# Mutating a minibinder against a phage tail assembly chaperone

The target is a tail assembly chaperone, or possibly one domain of it, from an unclassified Caudoviricetes phage. Its site spans helices and loops, mixing nonpolar and charged side chains.

Target sequence: MSATETTEVQAQAPEILSREDALAKIFSAKPEHQDTVLFGVAVQLRNPTLEEVLDAQAQEDKKRAAVDMLIRYVFLPNGEKLFGEEHVESLLGLPFGKDLQDIQKAIMKLSGIEVKGDDKSQAEADPA

Starting binder, 84 residues: NNSNLLSPAKFKLYLQLTEANLTLLKVAVEREGKARGLSEAETKRRQNAGIDAQYEEAMREAGDALTPERRAALKAMFEEMKRQ

The two are predicted to dock like this:
Amino acid sequence: MSATETTEVQAQAPEILSREDALAKIFSAKPEHQDTVLFGVAVQLRNPTLEEVLDAQAQEDKKRAAVDMLIRYVFLPNGEKLFGEEHVESLLGLPFGKDLQDIQKAIMKLSGIEVKGDDKSQAEADPA
Amino acid sequence: NNSNLLSPAKFKLYLQLTEANLTLLKVAVEREGKARGLSEAETKRRQNAGIDAQYEEAMREAGDALTPERRAALKAMFEEMKRQ
Repeated sequence: MSATETTEVQAQAPEILSREDALAKIFSAKPEHQDTVLFGVAVQLRNPTLEEVLDAQAQEDKKRAAVDMLIRYVFLPNGEKLFGEEHVESLLGLPFGKDLQDIQKAIMKLSGIEVKGDDKSQAEADPA
Repeated sequence: NNSNLLSPAKFKLYLQLTEANLTLLKVAVEREGKARGLSEAETKRRQNAGIDAQYEEAMREAGDALTPERRAALKAMFEEMKRQ
């Protein structure tokens, strides 16, 4: 009874690969991304590379670290970075409010940080 | 516990993103205070009020995803942001 009508559901089970194929697939991995809006502009969020994460951890200037987070995550929908180092002062001048809070929440979601407040999930917060 | 707890790596990232957000909040309030001619004390009061509001939201949204020790660490980060 094991007719595997192969619906080939890509999200159900990862393929078991040879060592060589596994390495090739892992090292060609592309970042997950999410389309969203920032100050009325269509943008795409992408996870940073490991190098970018490590560089962020080495930054001791808190204002620069906060701006660098925006520079690293935010892209045009075509995959080009939207912000660069020349925009640091302008980014520090952005109004703090819904747009920045929404982008931070979207970055958290992209990073797999799932918290309450997503879709009224608090109804299931009752302690077991 | 449920399986809703954040992993150590996700908690570390959550702290980093939260600290970045609070830093941007403080900068924005500082610049608005300068533009409006507010005293340093009034600007600080407004910064702290914003930080407190963000803390309450963080506890509502993430509290159950954190162990008691991590809730304490998060609270300590918010209090340190007020002291800076």

All structures and binding effects here are predicted by computation; none was measured in a laboratory. Each round mutates the best design so far, called the reference. Target residues are always marked as such; all others belong to the binder.

## Round 1: Ala20 to Lys, Thr23 to Val

In the binder's first helix, Ala20 touches target Ala66, and Thr23 meets target Lys62, Lys63 and Ala66. With Lys20 and Val23, does the binder hold on any differently?

Prediction: Not really, and the reference stays. Valine keeps threonine's partners, while lysine adds target Ala65 and Met69 without evident benefit.

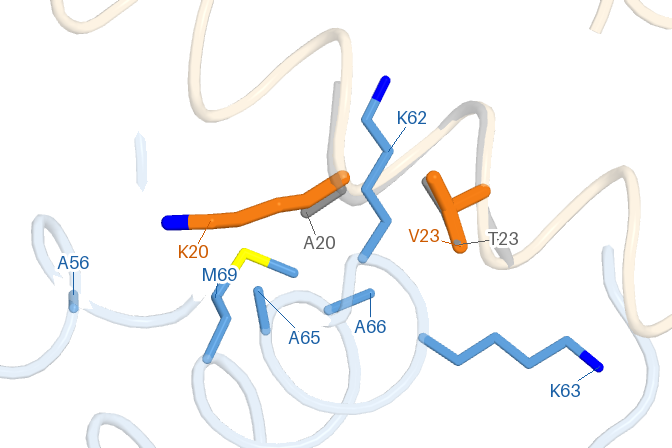
Ala20 to Lys and Thr23 to Val (old side chains gray, new orange), with target Lys62, Lys63, Ala66 and Met69 in blue. Only one of the repeated predictions is pictured each time, with dashes for its possible hydrogen bonds; the text follows the consensus of the predictions, so the two can differ.

## Round 2: Leu17 to Met, Thr23 to Leu

Leu17, in the first helix, rests against target Met69, Ile107 and Met108; Thr23 meets target Lys62, Lys63 and Ala66. Do these mutations weaken or strengthen binding?

Prediction: They weaken it and are dropped. Met17 keeps leucine's partners, but Leu23 loses target Lys63 and Ala66. Leucine may fit poorly at 23, though neither mutation is tested alone.

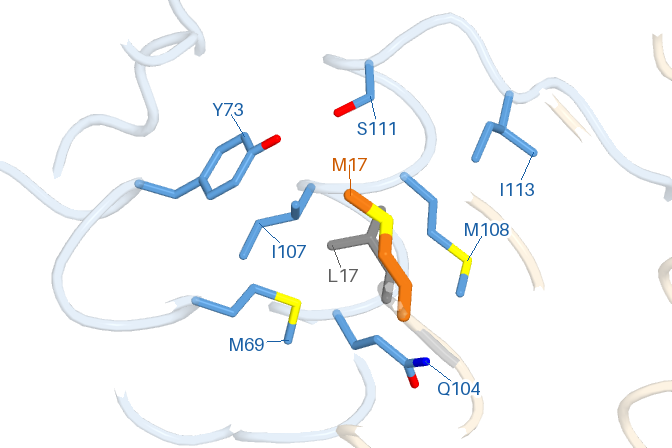
Leu17 to Met, with target Met69, Gln104, Ile107 and Met108.

## Round 3: Thr23 to Val

Thr23 places a small, branched side chain against target Lys62, Lys63 and Ala66. If we introduce valine alone, does binding go down?

Prediction: No, it holds steady, and the reference stays. Similarly shaped valine makes the same contacts, suggesting that threonine's hydroxyl is dispensable.

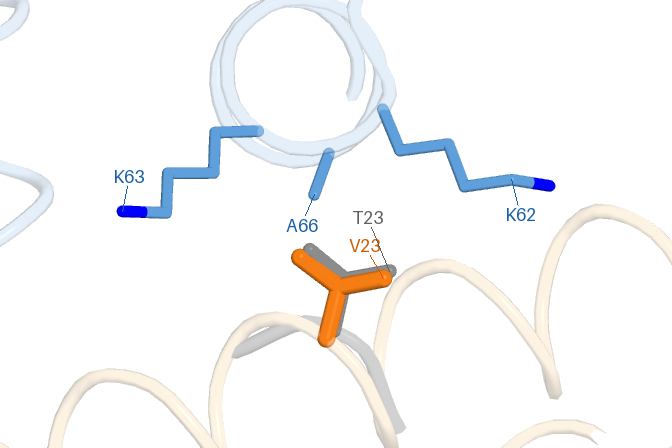
Thr23 to Val, with target Lys62, Lys63 and Ala66.

## Round 4: Ala20 to Asp, Ala62 to Tyr

Ala20 touches target Ala66, while Ala62, in the second helix, touches target Val115. With Asp20 and Tyr62, does the hold change?

Prediction: Yes, it improves, and this becomes the reference. Asp20 adds target Met69, and Tyr62 spreads across target Ile113, Glu114 and Val115. The extra coverage may outweigh losses elsewhere, including Glu61's backbone hydrogen bond to target Lys116, but neither mutation can be credited separately.

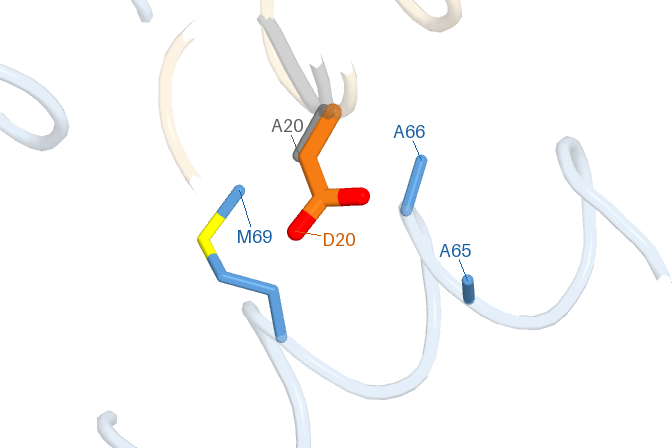
Ala20 to Asp, with target Ala65, Ala66 and Met69.

## Round 5: Asn21 to Leu

Polar Asn21, in the first helix, lies against target Phe96 and Gln104. Does leucine weaken or strengthen binding?

Prediction: It strengthens binding and joins the reference. Leu21 keeps both partners and reaches target Leu100, while Leu17 regains target Met69. Leucine probably suits this greasy patch because burying an amide costs hydrogen bonds to water, whereas burying hydrocarbon is favorable.

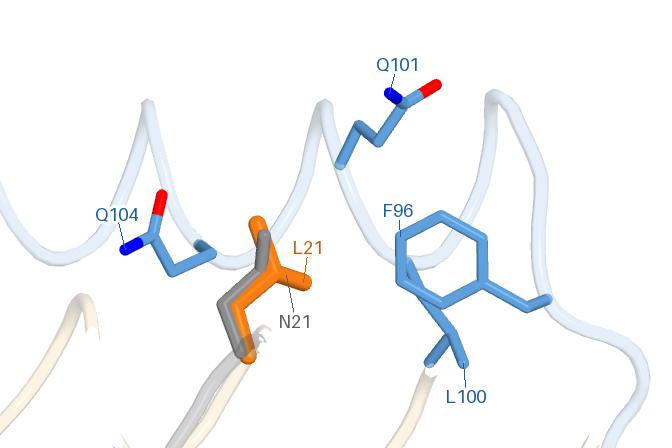
Asn21 to Leu, with target Phe96, Leu100 and Gln104.

## Round 6: Ala28 to Val

Further along the first helix, Ala28 sits against target Phe96. If we introduce valine, does binding go down?

Prediction: Yes, it drops, so alanine stays. Val28 adds target Pro95, but Leu21 loses target Leu100 and Arg31 loses target Gly93. The added bulk may nudge the helix out of position.

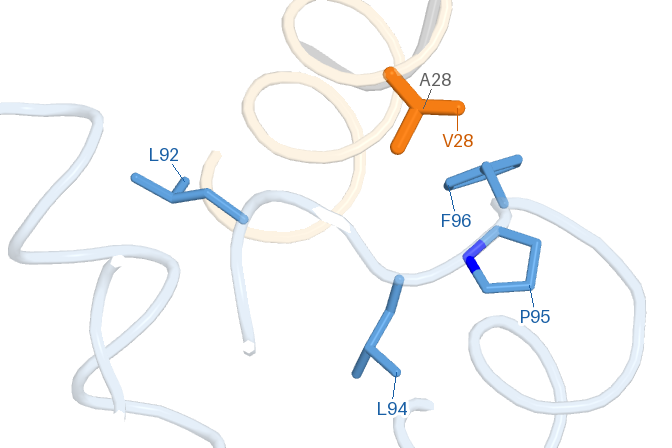
Ala28 to Val, with target Leu92, Pro95 and Phe96.

## Round 7: Leu24 to Val

Leu24 extends from the first helix to target Ala66. With valine here, does the binder hold on any differently?

Prediction: Yes, its hold loosens, so leucine stays. Val24 only grazes target Ala66, Phe96 and Leu100, and Leu21 loses target Leu100. The shorter side chain probably leaves a gap.

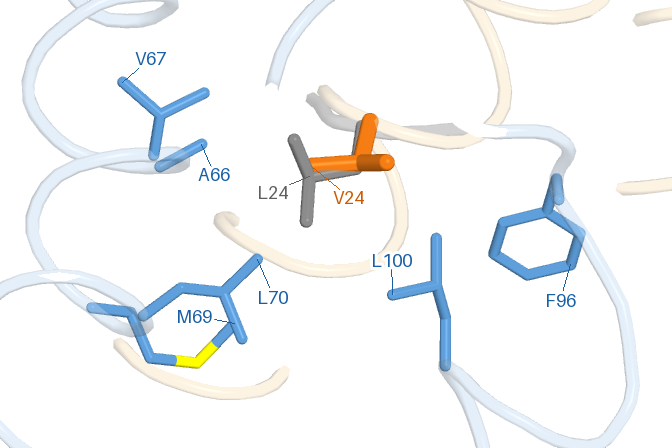
Leu24 to Val, with target Ala66, Phe96 and Leu100.

## Round 8: Asp20 to Ala, Tyr62 to Ala

Asp20 touches target Ala66 and Met69; Tyr62 now covers target Met108, Ile113 and Val115. Does restoring both alanines weaken or strengthen binding?

Prediction: Neither, and the reference stays. Ala20 keeps aspartate's partners, while Ala62 only brushes target Val115. The pair that helped in round 4 seems dispensable with Leu21 present; the contacts do not explain why.

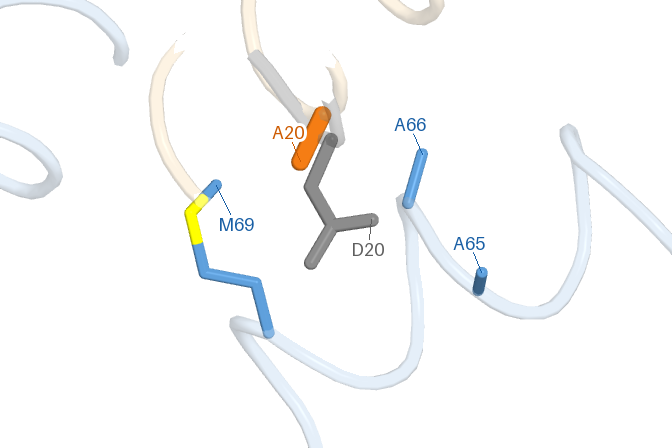
Asp20 to Ala, with target Ala65, Ala66 and Met69.

## Round 9: Asn4 to Leu, Asp64 to Ser

Asn4, in the opening loop, grazes target Lys116, with which Asp64 in the second helix forms a salt bridge. If we introduce both mutations, does binding go down?

Prediction: No, it holds steady; neither is kept. Neither new residue makes lasting target contact, so the bridge appears to contribute little.

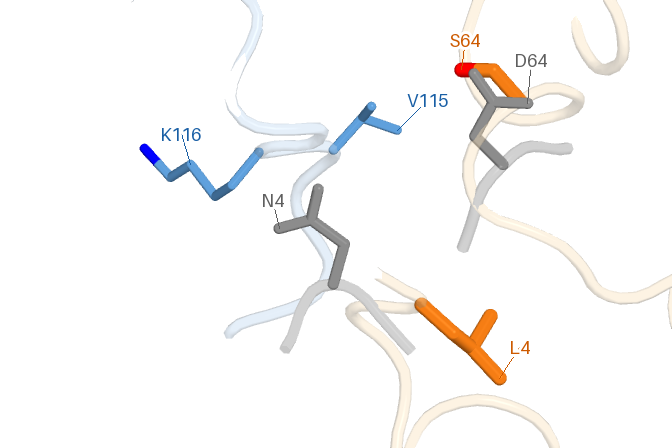
Asn4 to Leu and Asp64 to Ser, with target Val115 and Lys116.

## Round 10: Tyr62 to Ile

Tyr62 lies across target Met108, Ile113 and Val115. If we swap in isoleucine, does the hold change?

Prediction: Not really, so tyrosine stays. Ile62 merely skims target Ile113 and Glu114, again suggesting that close packing here is optional.

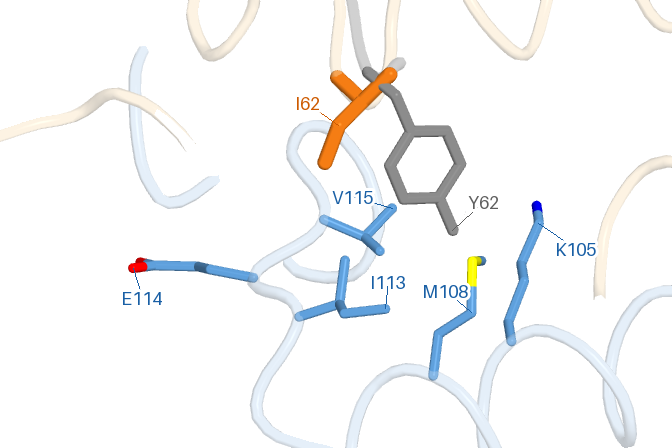
Tyr62 to Ile, with target Met108, Ile113, Glu114 and Val115.

## Round 11: Tyr14 to Arg

Tyr14, in the first helix, contacts target Met108 and Ile113. Does arginine weaken or strengthen binding?

Prediction: Neither, and the reference stays. Arg14 retains only target Ile113, and Lys10 and Tyr62 also lose contacts. Arginine's hydrocarbon stem may partly replace the ring.

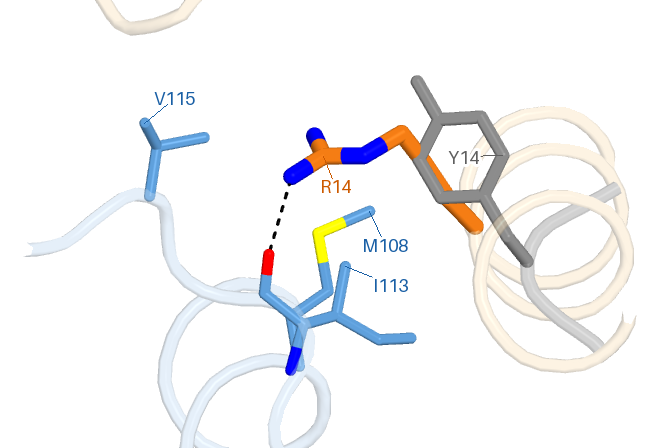
Tyr14 to Arg, with target Met108, Ile113 and Val115.

## Round 12: Arg31 to Glu, Gln84 to Met

Arg31, in the first helix, forms a salt bridge with target Glu89 and touches target Leu92 and Gly93. Terminal Gln84 grazes target Lys62. With both mutations, does binding go down?

Prediction: No, it stays level; neither is kept. Glu31 makes no lasting target contact, while Met84 settles against target Lys62. Either the bridge matters little or methionine compensates.

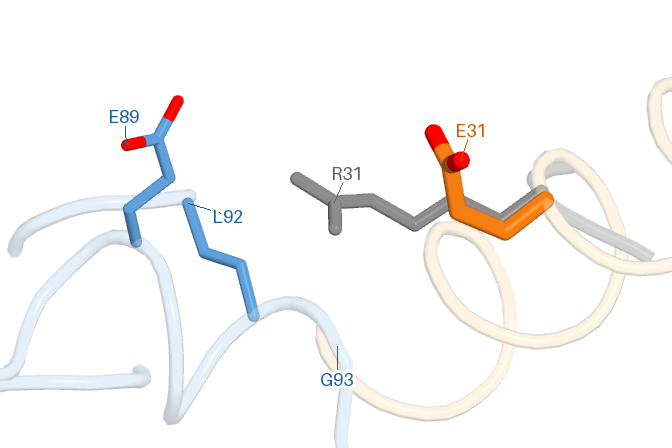
Arg31 to Glu, with target Glu89, Leu92 and Gly93.

## Round 13: Asp20 to Ala, Arg70 to Gln

Asp20 meets target Ala66 and Met69; Arg70, in the third helix, has no consistent target partner. With Ala20 and Gln70, is the hold any different?

Prediction: Much the same, so the reference stays. Ala20 keeps both partners and Gln70 remains off the interface, suggesting that position 20 needs no charge.

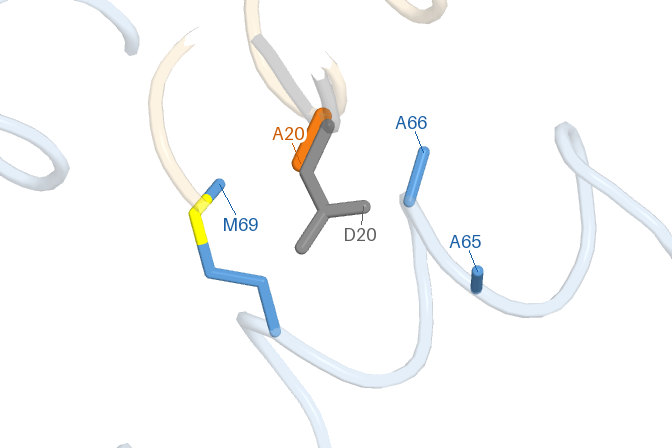
Asp20 to Ala, with target Ala65, Ala66 and Met69.

## Round 14: Leu25 to Glu, Asp64 to Leu

Leu25, in the first helix, touches target Phe96, and Asp64 pairs with target Lys116. Do these mutations weaken or strengthen binding?

Prediction: Neither, and both are set aside. Leu64 loses the pairing, while Glu25 still meets target Phe96, perhaps using its stem and leaving its charge in water.

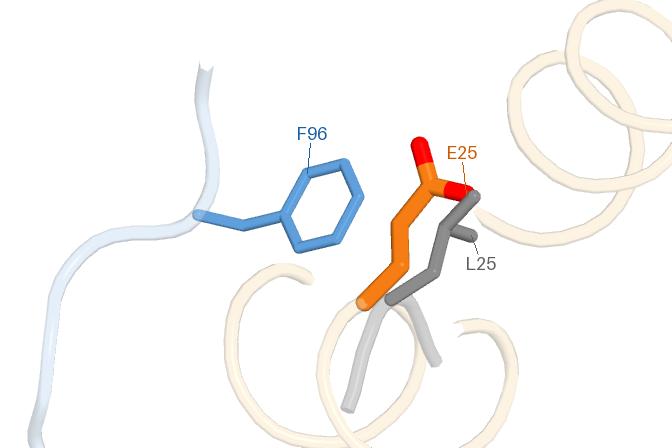
Leu25 to Glu, with target Phe96.

## Round 15: Asp64 to Asn

Asp64 offers a negative charge to target Lys116. If we introduce neutral asparagine, does binding go down?

Prediction: No, it holds steady, and the reference stays. Asn64 has no lasting target contact. Competition from water may leave this salt bridge worth little.

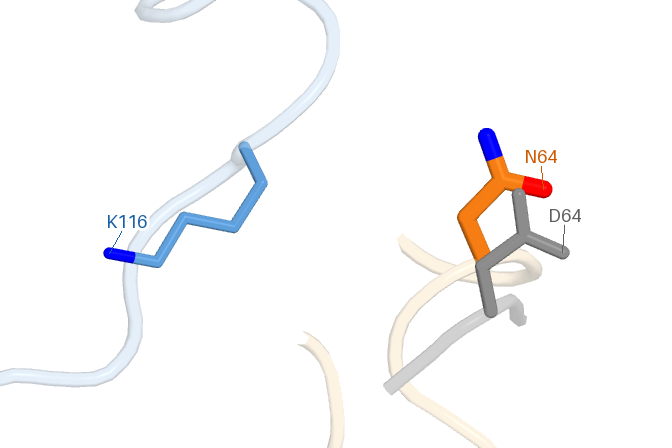
Asp64 to Asn, with target Lys116.

## Round 16: Glu19 to Gln, Asp20 to Leu

Glu19, in the first helix, forms a salt bridge with target Lys62; Asp20 touches target Ala66 and Met69. With Gln19 and Leu20, does the hold change?

Prediction: Yes, it weakens, and both are dropped. Gln19 only brushes target Lys62, while Leu20 adds target Ala65. Since position 20 tolerates other residues, the lost bridge is the likelier cause, though it is not isolated.

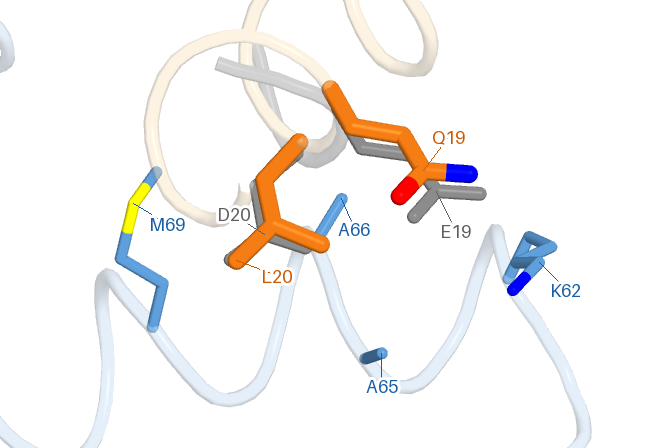
Glu19 to Gln and Asp20 to Leu, with target Lys62, Ala65, Ala66 and Met69.

## Round 17: Leu13 to Tyr, Leu21 to Met

In the first helix, Leu13 touches target Ile113, and Leu21 meets target Phe96, Leu100 and Gln104. Do these mutations weaken or strengthen binding?

Prediction: They weaken it, so both leucines stay. Tyr13 adds target Ser111 and a hydrogen bond to target Tyr73, and Met21 keeps leucine's partners. Asp64 loses its bridge, but that was tolerated before, so the contacts leave this decline unexplained.

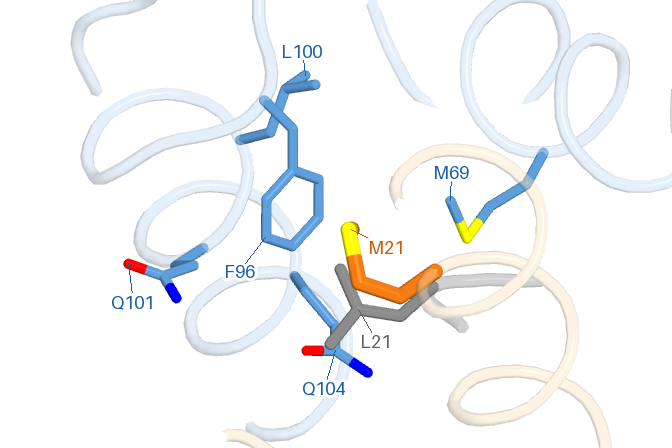
Leu21 to Met, with target Phe96, Leu100 and Gln104.

## Round 18: Leu6 to Met, Asp20 to Glu

Leu6, in the opening loop, touches target Ile113; Asp20 meets target Ala66 and Met69. If we introduce both mutations, does binding go down?

Prediction: No, it stays level; neither is kept. Met6 retains its partner, and Glu20 adds target Ala65 and a salt bridge to target Arg72. Immobilizing long side chains may offset the attraction.

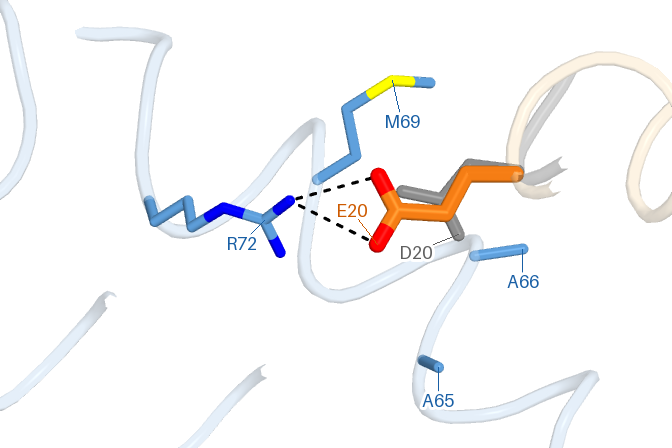
Asp20 to Glu, with target Ala65, Ala66, Met69 and Arg72.

## Round 19: Leu25 to Phe

Leu25 leans on target Phe96. If we swap in phenylalanine, does the binder hold on any differently?

Prediction: Not really, so leucine stays. Phe25 touches target Phe96, but Ala28 loses that contact and Glu57 loses its salt bridge to target Lys105. The ring seems to rearrange the fit without improving it.

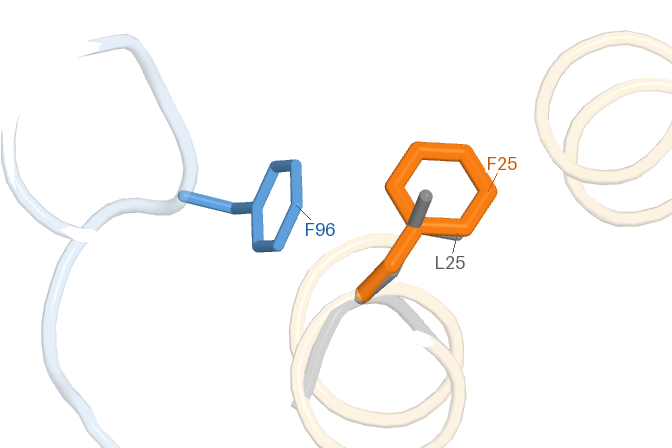
Leu25 to Phe, with target Phe96.

## The final design

The best design comes from round 5 and carries Ala20 to Asp, Asn21 to Leu and Ala62 to Tyr. It is predicted to bind far better than the start, with a confidently modelled interface.

Final sequence: NNSNLLSPAKFKLYLQLTEDLLTLLKVAVEREGKARGLSEAETKRRQNAGIDAQYEEAMREYGDALTPERRAALKAMFEEMKRQ

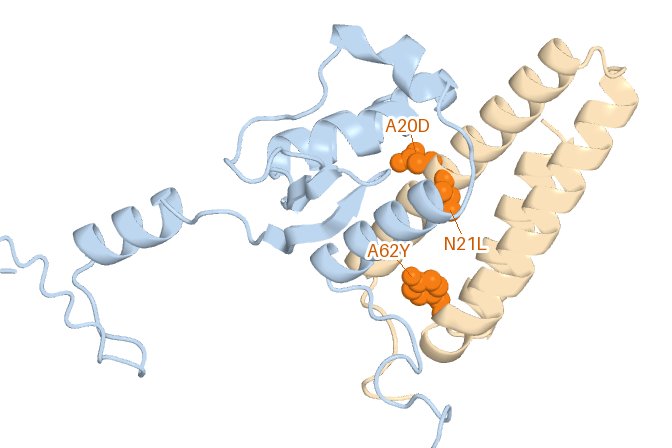
The final complex, with the target pale blue, the binder pale orange and the mutated side chains as orange spheres.

## What this target wants

The predictions favor a closely fitting nonpolar face on the binder's first helix. The clearest preferences are leucine at 21 against target Phe96 and Leu100, leucine at 24 reaching target Ala66, and small alanine at 28 beside target Phe96. Paired mutations give less certain support for leucines at 13 and 17, threonine or valine at 23, and a negative charge at 19 facing target Lys62.

Positions 14, 20, 25, 62 and 64 accept varied chemistry with little predicted change, and extra contacts alone do not ensure improvement. The predictions argue for avoiding polar asparagine at 21, a shortened side chain at 24 and added bulk at 28.